The target is the single-stranded DNA-binding protein from Chryseobacterium.

Target sequence: MVKPELTFICKIKEIFDLEVFSSGVKKRSINAMVLHRRKVEIFEISFYNKYVTEVDKLNKTGIFKIECIIRSEVFEDKKTEKNTYFTHIIGLTTIKIGNT

Starting antibody Fv, numbered sequentially along each chain: VH: EVKLHQSGAELVNPGASVKISCKAPGYIITSGRVEWVKQRPGHGLEWIGEIYPYEGKTNYNEKFKDKATFTADTSSNTAYMQLSSLTSDDSAVYYCAKRSLRYWGQGTTVTVSS VL: DIELTQSPSSMYASLGERVTITCKASQDIDYSLNWFQQKPGKSPKTLIYHASSLADGVPSRFSGSGSGQDYSLIISSLEFEDMGIYYCLQSETLPYTFGGGTKLELK

All structures and binding effects described here are computed predictions, not measurements.

## Candidate 1

Heavy Y27F, S31K and R33H alter CDR-H1 of the starting design, which has no reliable pose from which to read contacts. The combination is predicted to be unfavorable for binding. Its placement is also uncertain, so contacts offer no explanation.

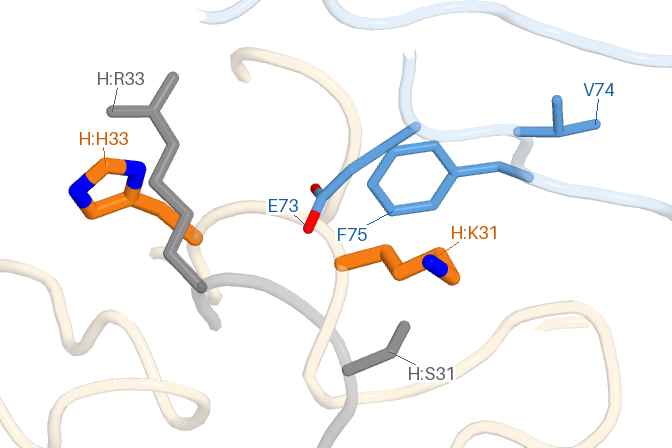
Heavy S31K and R33H near target E73, V74 and F75, with old side chains gray, new ones orange and target residues blue. Throughout, dashed lines are the polar contacts of just the one model drawn; the description keeps to bonds found in a majority of the models.

## Candidate 2

Heavy G32N adds a polar side chain in CDR-H1. With the starting design as the baseline, it lowers predicted affinity. Neither version docks convincingly, leaving the cause unknown.

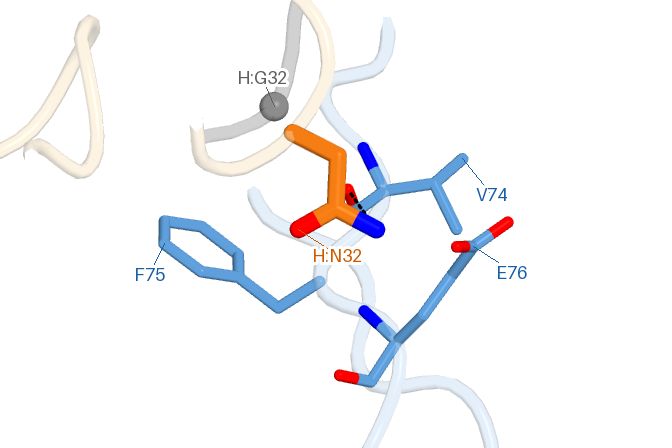
Heavy G32N near target V74, F75 and E76.

## Candidate 3

Heavy R33E reverses a charge, and light S32N enlarges a CDR-L1 residue. Against the target, this variant is expected to perform worse than the baseline. Again, no dependable pose emerges.

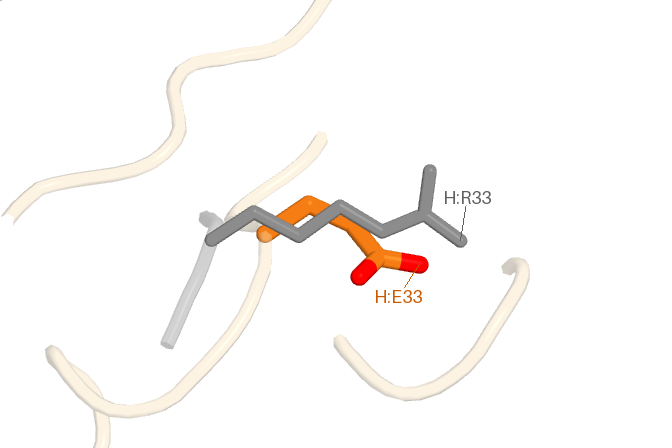
Heavy R33E, with no target residue near enough to draw.

## Candidate 4

Heavy S31G and R33Y trade a hydroxyl and a positive charge for glycine and an aromatic ring. Predicted affinity declines from the baseline. The binding mode stays unresolved, and the starting design is retained.

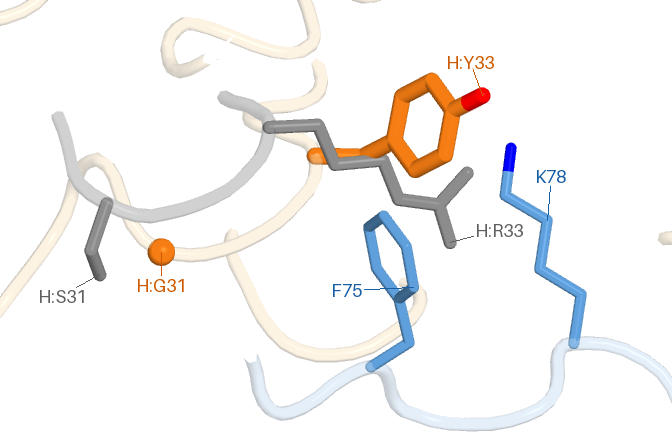
Heavy S31G and R33Y near target F75 and K78.

## Candidate 5

Heavy G26N in CDR-H1 accompanies light Y49D in the framework, where neither original residue has established contacts. The computed call is far better, and this becomes the baseline.

A well-defined pose appears. Heavy N26 hydrogen-bonds with target loop residue S22, including backbone to backbone, while light D49 lies near the like-charged target E44. Anchoring at S22 may help, but neither replacement is tested alone.

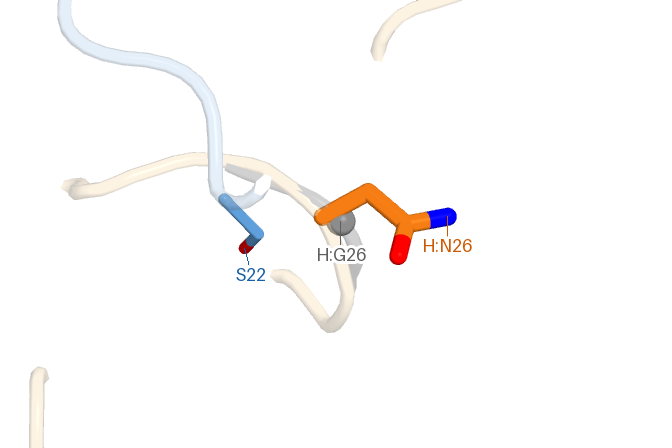
Heavy G26N beside target S22.

## Candidate 6

Heavy R99H is combined with light D30Y and H50W. Heavy R99, in CDR-H3, forms salt bridges with target E19 and E44, and light D30 with target K13. Light H50 lies against target K13, E14, F16 and I42 and hydrogen-bonds to N31.

Modelled binding is much lower, and the pose becomes uncertain. Lost charge pairing and crowding by tryptophan are plausible, inseparable causes.

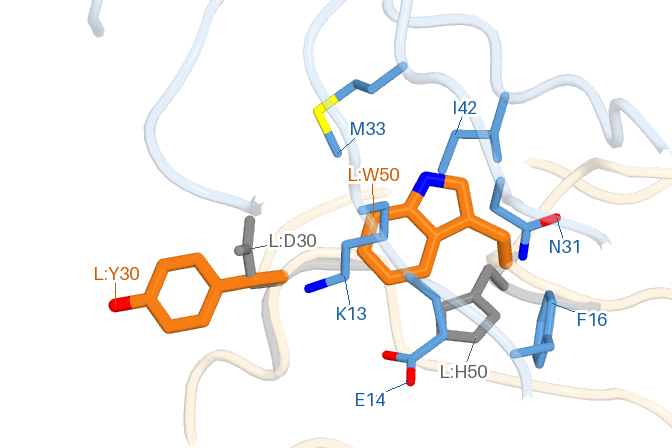
Light H50W and D30Y with target K13, E14, F16, N31, M33 and I42.

## Candidate 7

Light Y31F removes the hydroxyl from a ring resting on target M33, V40 and I42. Light S53T alters a CDR-L2 residue that grazes target N31, I42 and E44. The pair is predicted to be unfavorable for binding.

Light F31 no longer packs against target M33, and light T53 only brushes I42. The reduced contact may outweigh relief of a like-charge approach between light D56 and target E44.

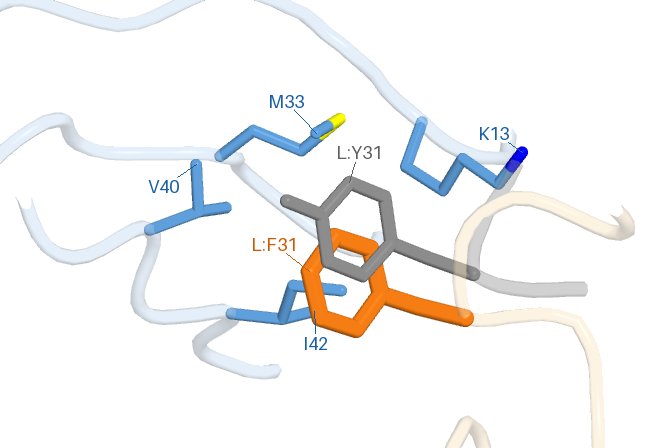
Light Y31F with target K13, M33, V40 and I42.

## Candidate 8

Light D56S neutralizes the CDR-L2 aspartate near target E44. It raises predicted affinity over the baseline and is carried forward. The serine settles against target F86, so the gain probably reflects less repulsion and some added packing.

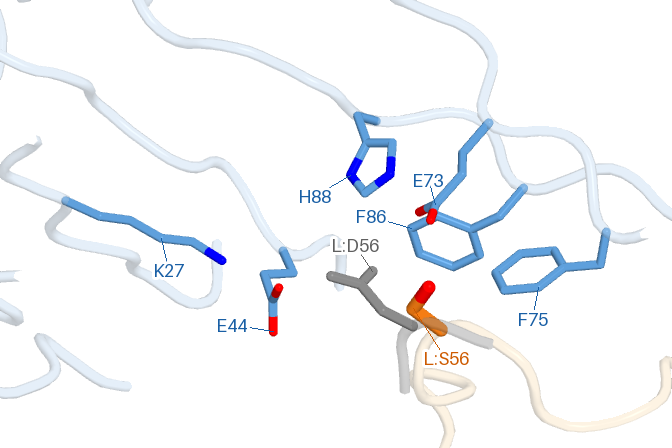
Light D56S with target residues including E44, F75 and F86.

## Candidate 9

Heavy R33I replaces an arginine that engages target D17 through a salt bridge and a backbone hydrogen bond. This variant is expected to perform far worse than the baseline, and it lacks a reliable pose. Isoleucine cannot pair with a carboxylate, which suggests that the charge helps hold this target loop.

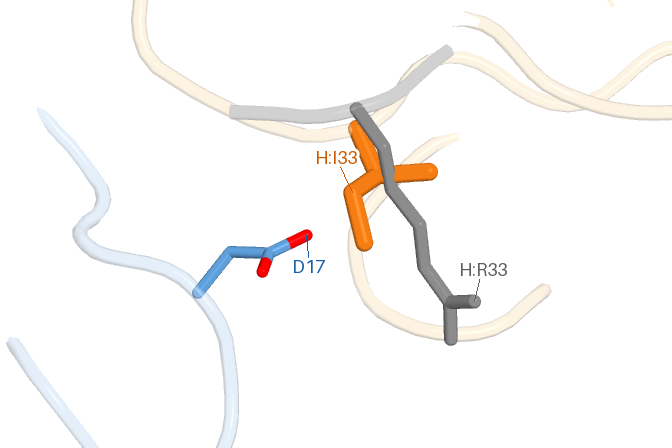
Heavy R33I beside target D17.

## Candidate 10

Light S32Q lengthens a residue that hydrogen-bonds to target K13. Predicted affinity falls steeply from the baseline.

Glutamine only skims target K13 and E14. Light H50 also loses its packing on target K13, light D49 its hydrogen bond to target N31, and heavy S31 its packing on target V20. The longer side chain apparently displaces the wider interface.

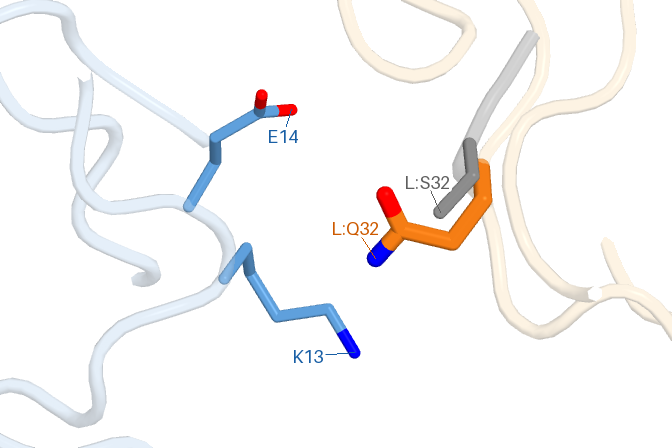
Light S32Q with target K13 and E14.

## Candidate 11

Heavy Y27D and I28L change adjacent CDR-H1 residues. The tyrosine hydrogen-bonds to target E19 and packs against E19 and F21, while the isoleucine rests on target V20 and pairs with its backbone.

The computed call is far worse, with no trustworthy pose. Aspartate removes the ring and would bring negative charge toward target E19, a likely penalty, although leucine may contribute.

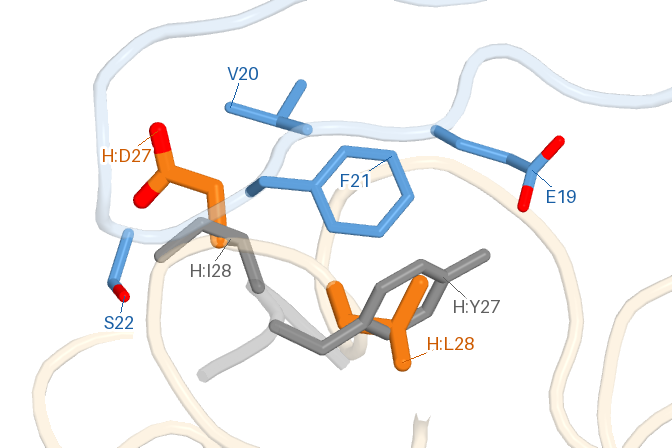
Heavy Y27D and I28L with target E19, V20, F21 and S22.

## Candidate 12

Heavy I28S shrinks the side chain on target V20, and light S53T alters a residue marginally touching target I42 and E44. Modelled binding is much lower, and docking becomes uncertain. Lost hydrophobic contact is a reasonable explanation, but light S53T also appears in candidate 7 and cannot be excluded.

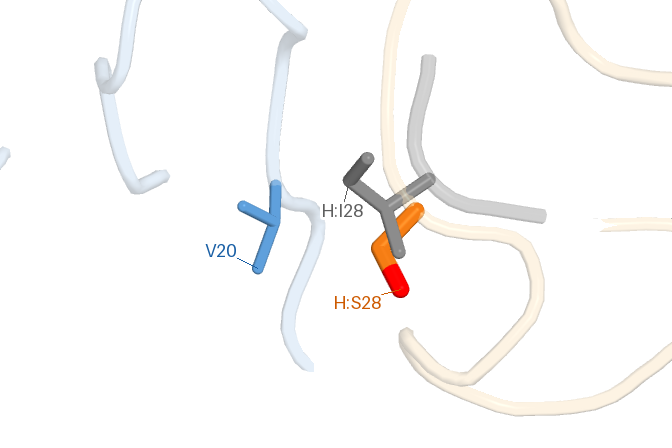
Heavy I28S beside target V20.

## Candidate 13

Light S53N, L54Y and S56I reshape CDR-L2. Light S53 grazes target I42 and E44, light L54 grazes target F86, and light S56 packs against F86. The set is predicted to be favorable for binding and becomes the baseline.

Light N53 hydrogen-bonds to target N31 and E44, light I56 covers target F75 and F86, and light Y54 remains peripheral. These gains seem to outweigh packing lost between light Y31 and H50 and target I42, and between heavy Y103 and target E19. Individual contributions are unresolved.

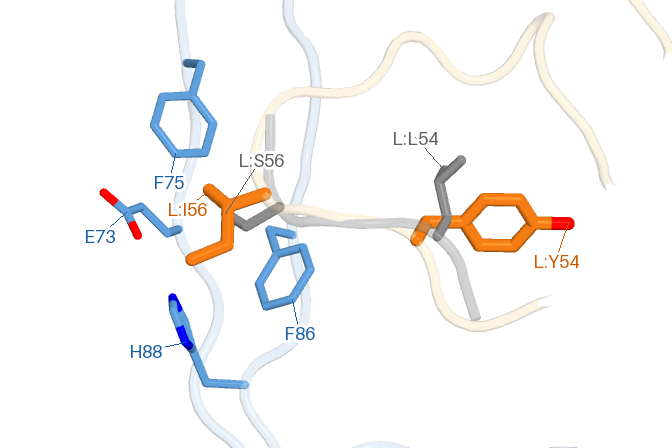
Light S56I and L54Y with target E73, F75, F86 and H88.

## Candidate 14

Heavy R99D reverses the charge of a residue that bridges target E19 and E44, packs against F16 and hydrogen-bonds to S29. It sharply lowers predicted affinity relative to the baseline, leaving no credible pose. A carboxylate between these glutamates would presumably turn attraction into repulsion.

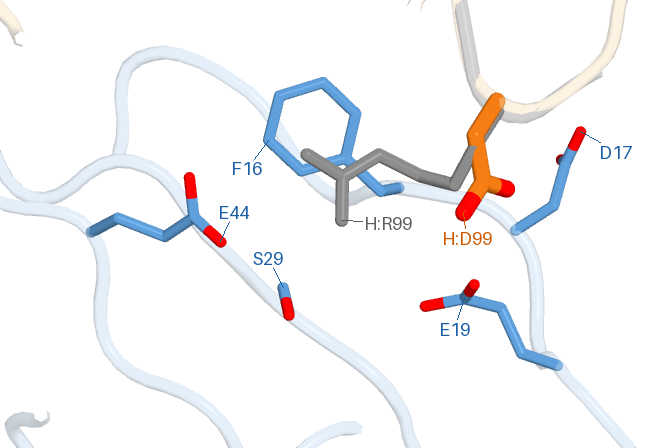
Heavy R99D with target F16, D17, E19, S29 and E44.

## Candidate 15

Heavy R33H and R99L replace the arginines paired with target D17 and with target E19 and E44, respectively. The variant is expected to perform far worse than the baseline, and its placement is unreliable. Mostly neutral histidine and nonpolar leucine probably leave this acidic surface without the counter-charges it needs.

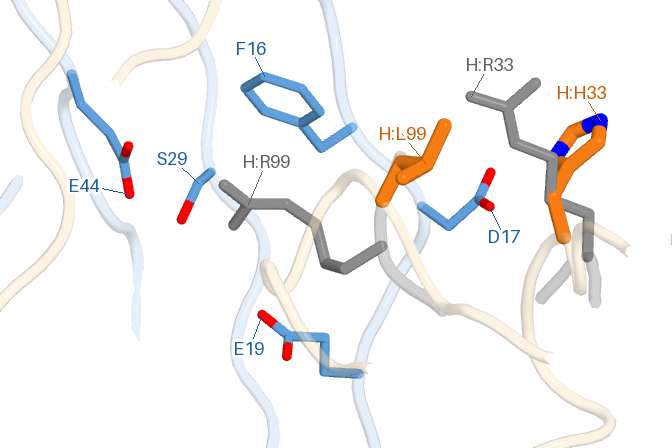
Heavy R99L and R33H with target F16, D17, E19, S29 and E44.

## Candidate 16

Heavy R102L, in CDR-H3, replaces a salt-bridge partner of target E44. Light S32M and D49G replace hydrogen-bond partners of target K13 and N31, respectively. Predicted affinity shows a large decline from the baseline, and the pose is unresolved. Any of these polar losses could be responsible.

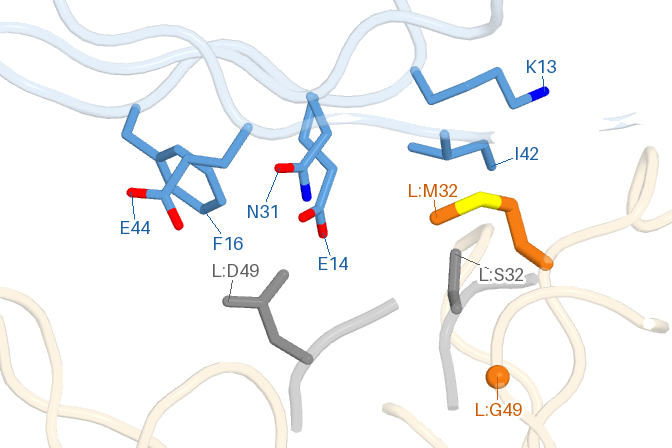
Light S32M and D49G with target residues including K13, N31 and E44.

## Candidate 17

Heavy G32N enlarges a residue just touching target D17 and L18. Heavy R102I and light S32G replace the partners of target E44 and K13, respectively. The computed call is far worse, without a dependable pose. Neither isoleucine nor glycine can reproduce those side-chain interactions, a likely cause, though the asparagine may also matter.

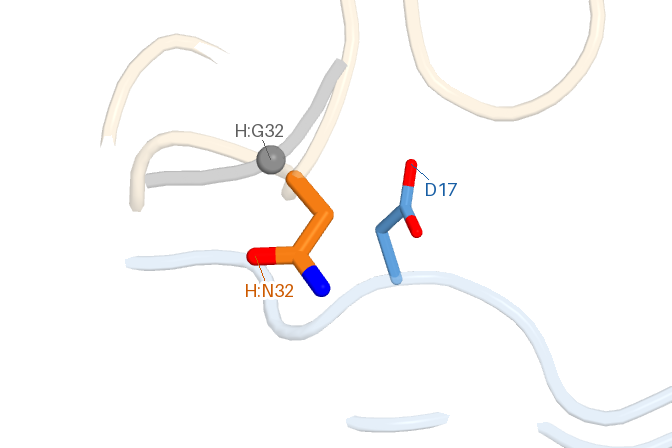
Heavy G32N beside target D17.

## Candidate 18

Light D49H, S52M and A55Y introduce larger side chains. Light D49 hydrogen-bonds to target N31 near E44, while light S52 and A55 brush target I42 and F86, respectively. Modelled binding is much lower.

The new residues make only glancing contacts, and the light 49 bond to target N31 disappears. Heavy R102 loses its salt bridge to target E44 and approaches the like-charged target K27, while light N53 loses its bond to E44. Light Y31 regains packing on target I42, but the disrupted polar network probably dominates.

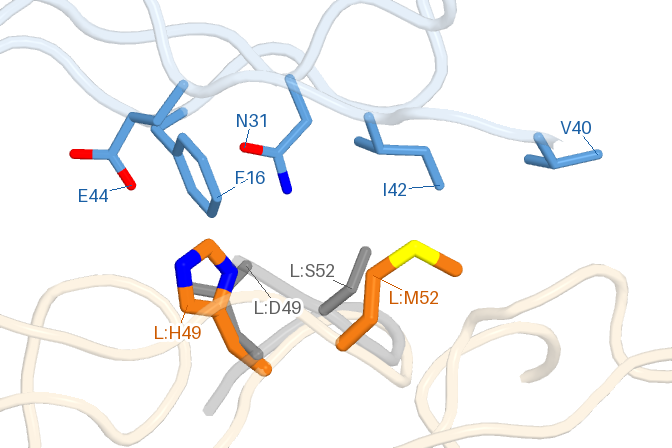
Light D49H and S52M with target F16, N31, V40, I42 and E44.

## Final design

Candidate 13 is the best overall, with predicted binding far better than the start. It carries heavy G26N and light Y49D, S53N, L54Y and I56, the last reached from aspartate by way of serine.

Final sequence: VH: EVKLHQSGAELVNPGASVKISCKAPNYIITSGRVEWVKQRPGHGLEWIGEIYPYEGKTNYNEKFKDKATFTADTSSNTAYMQLSSLTSDDSAVYYCAKRSLRYWGQGTTVTVSS VL: DIELTQSPSSMYASLGERVTITCKASQDIDYSLNWFQQKPGKSPKTLIDHASNYAIGVPSRFSGSGSGQDYSLIISSLEFEDMGIYYCLQSETLPYTFGGGTKLELK

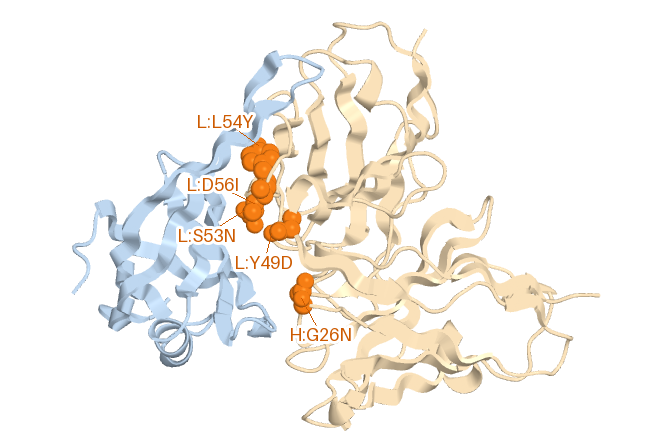
The final complex, with the target pale blue, the binder pale orange and side chains that differ from the start as orange spheres.

## What the target favors

The predictions favor positive charge facing the target's acidic residues: heavy R33 for D17, heavy R99 for E19 and E44, and heavy R102 for E44. Target K13 takes acidic partners, light D30 and E92, and a small hydrogen-bonding residue, light S32.

Along target E19 to S22, the models favor aromatic heavy Y27, hydrophobic heavy I28 and backbone hydrogen bonding from heavy N26. Target N31 is met by polar light D49, H50 and N53. Light Y31 covers target M33 and V40, and nonpolar light I56 suits target F75 and F86.

The predictions disfavor removing the interface arginines, lengthening light 32, placing an acid at light 56, and enlarging light 49, 52 and 55 together. Evidence is clearest for heavy 33 and 99 and light 32 and 56, where replacements are tested alone.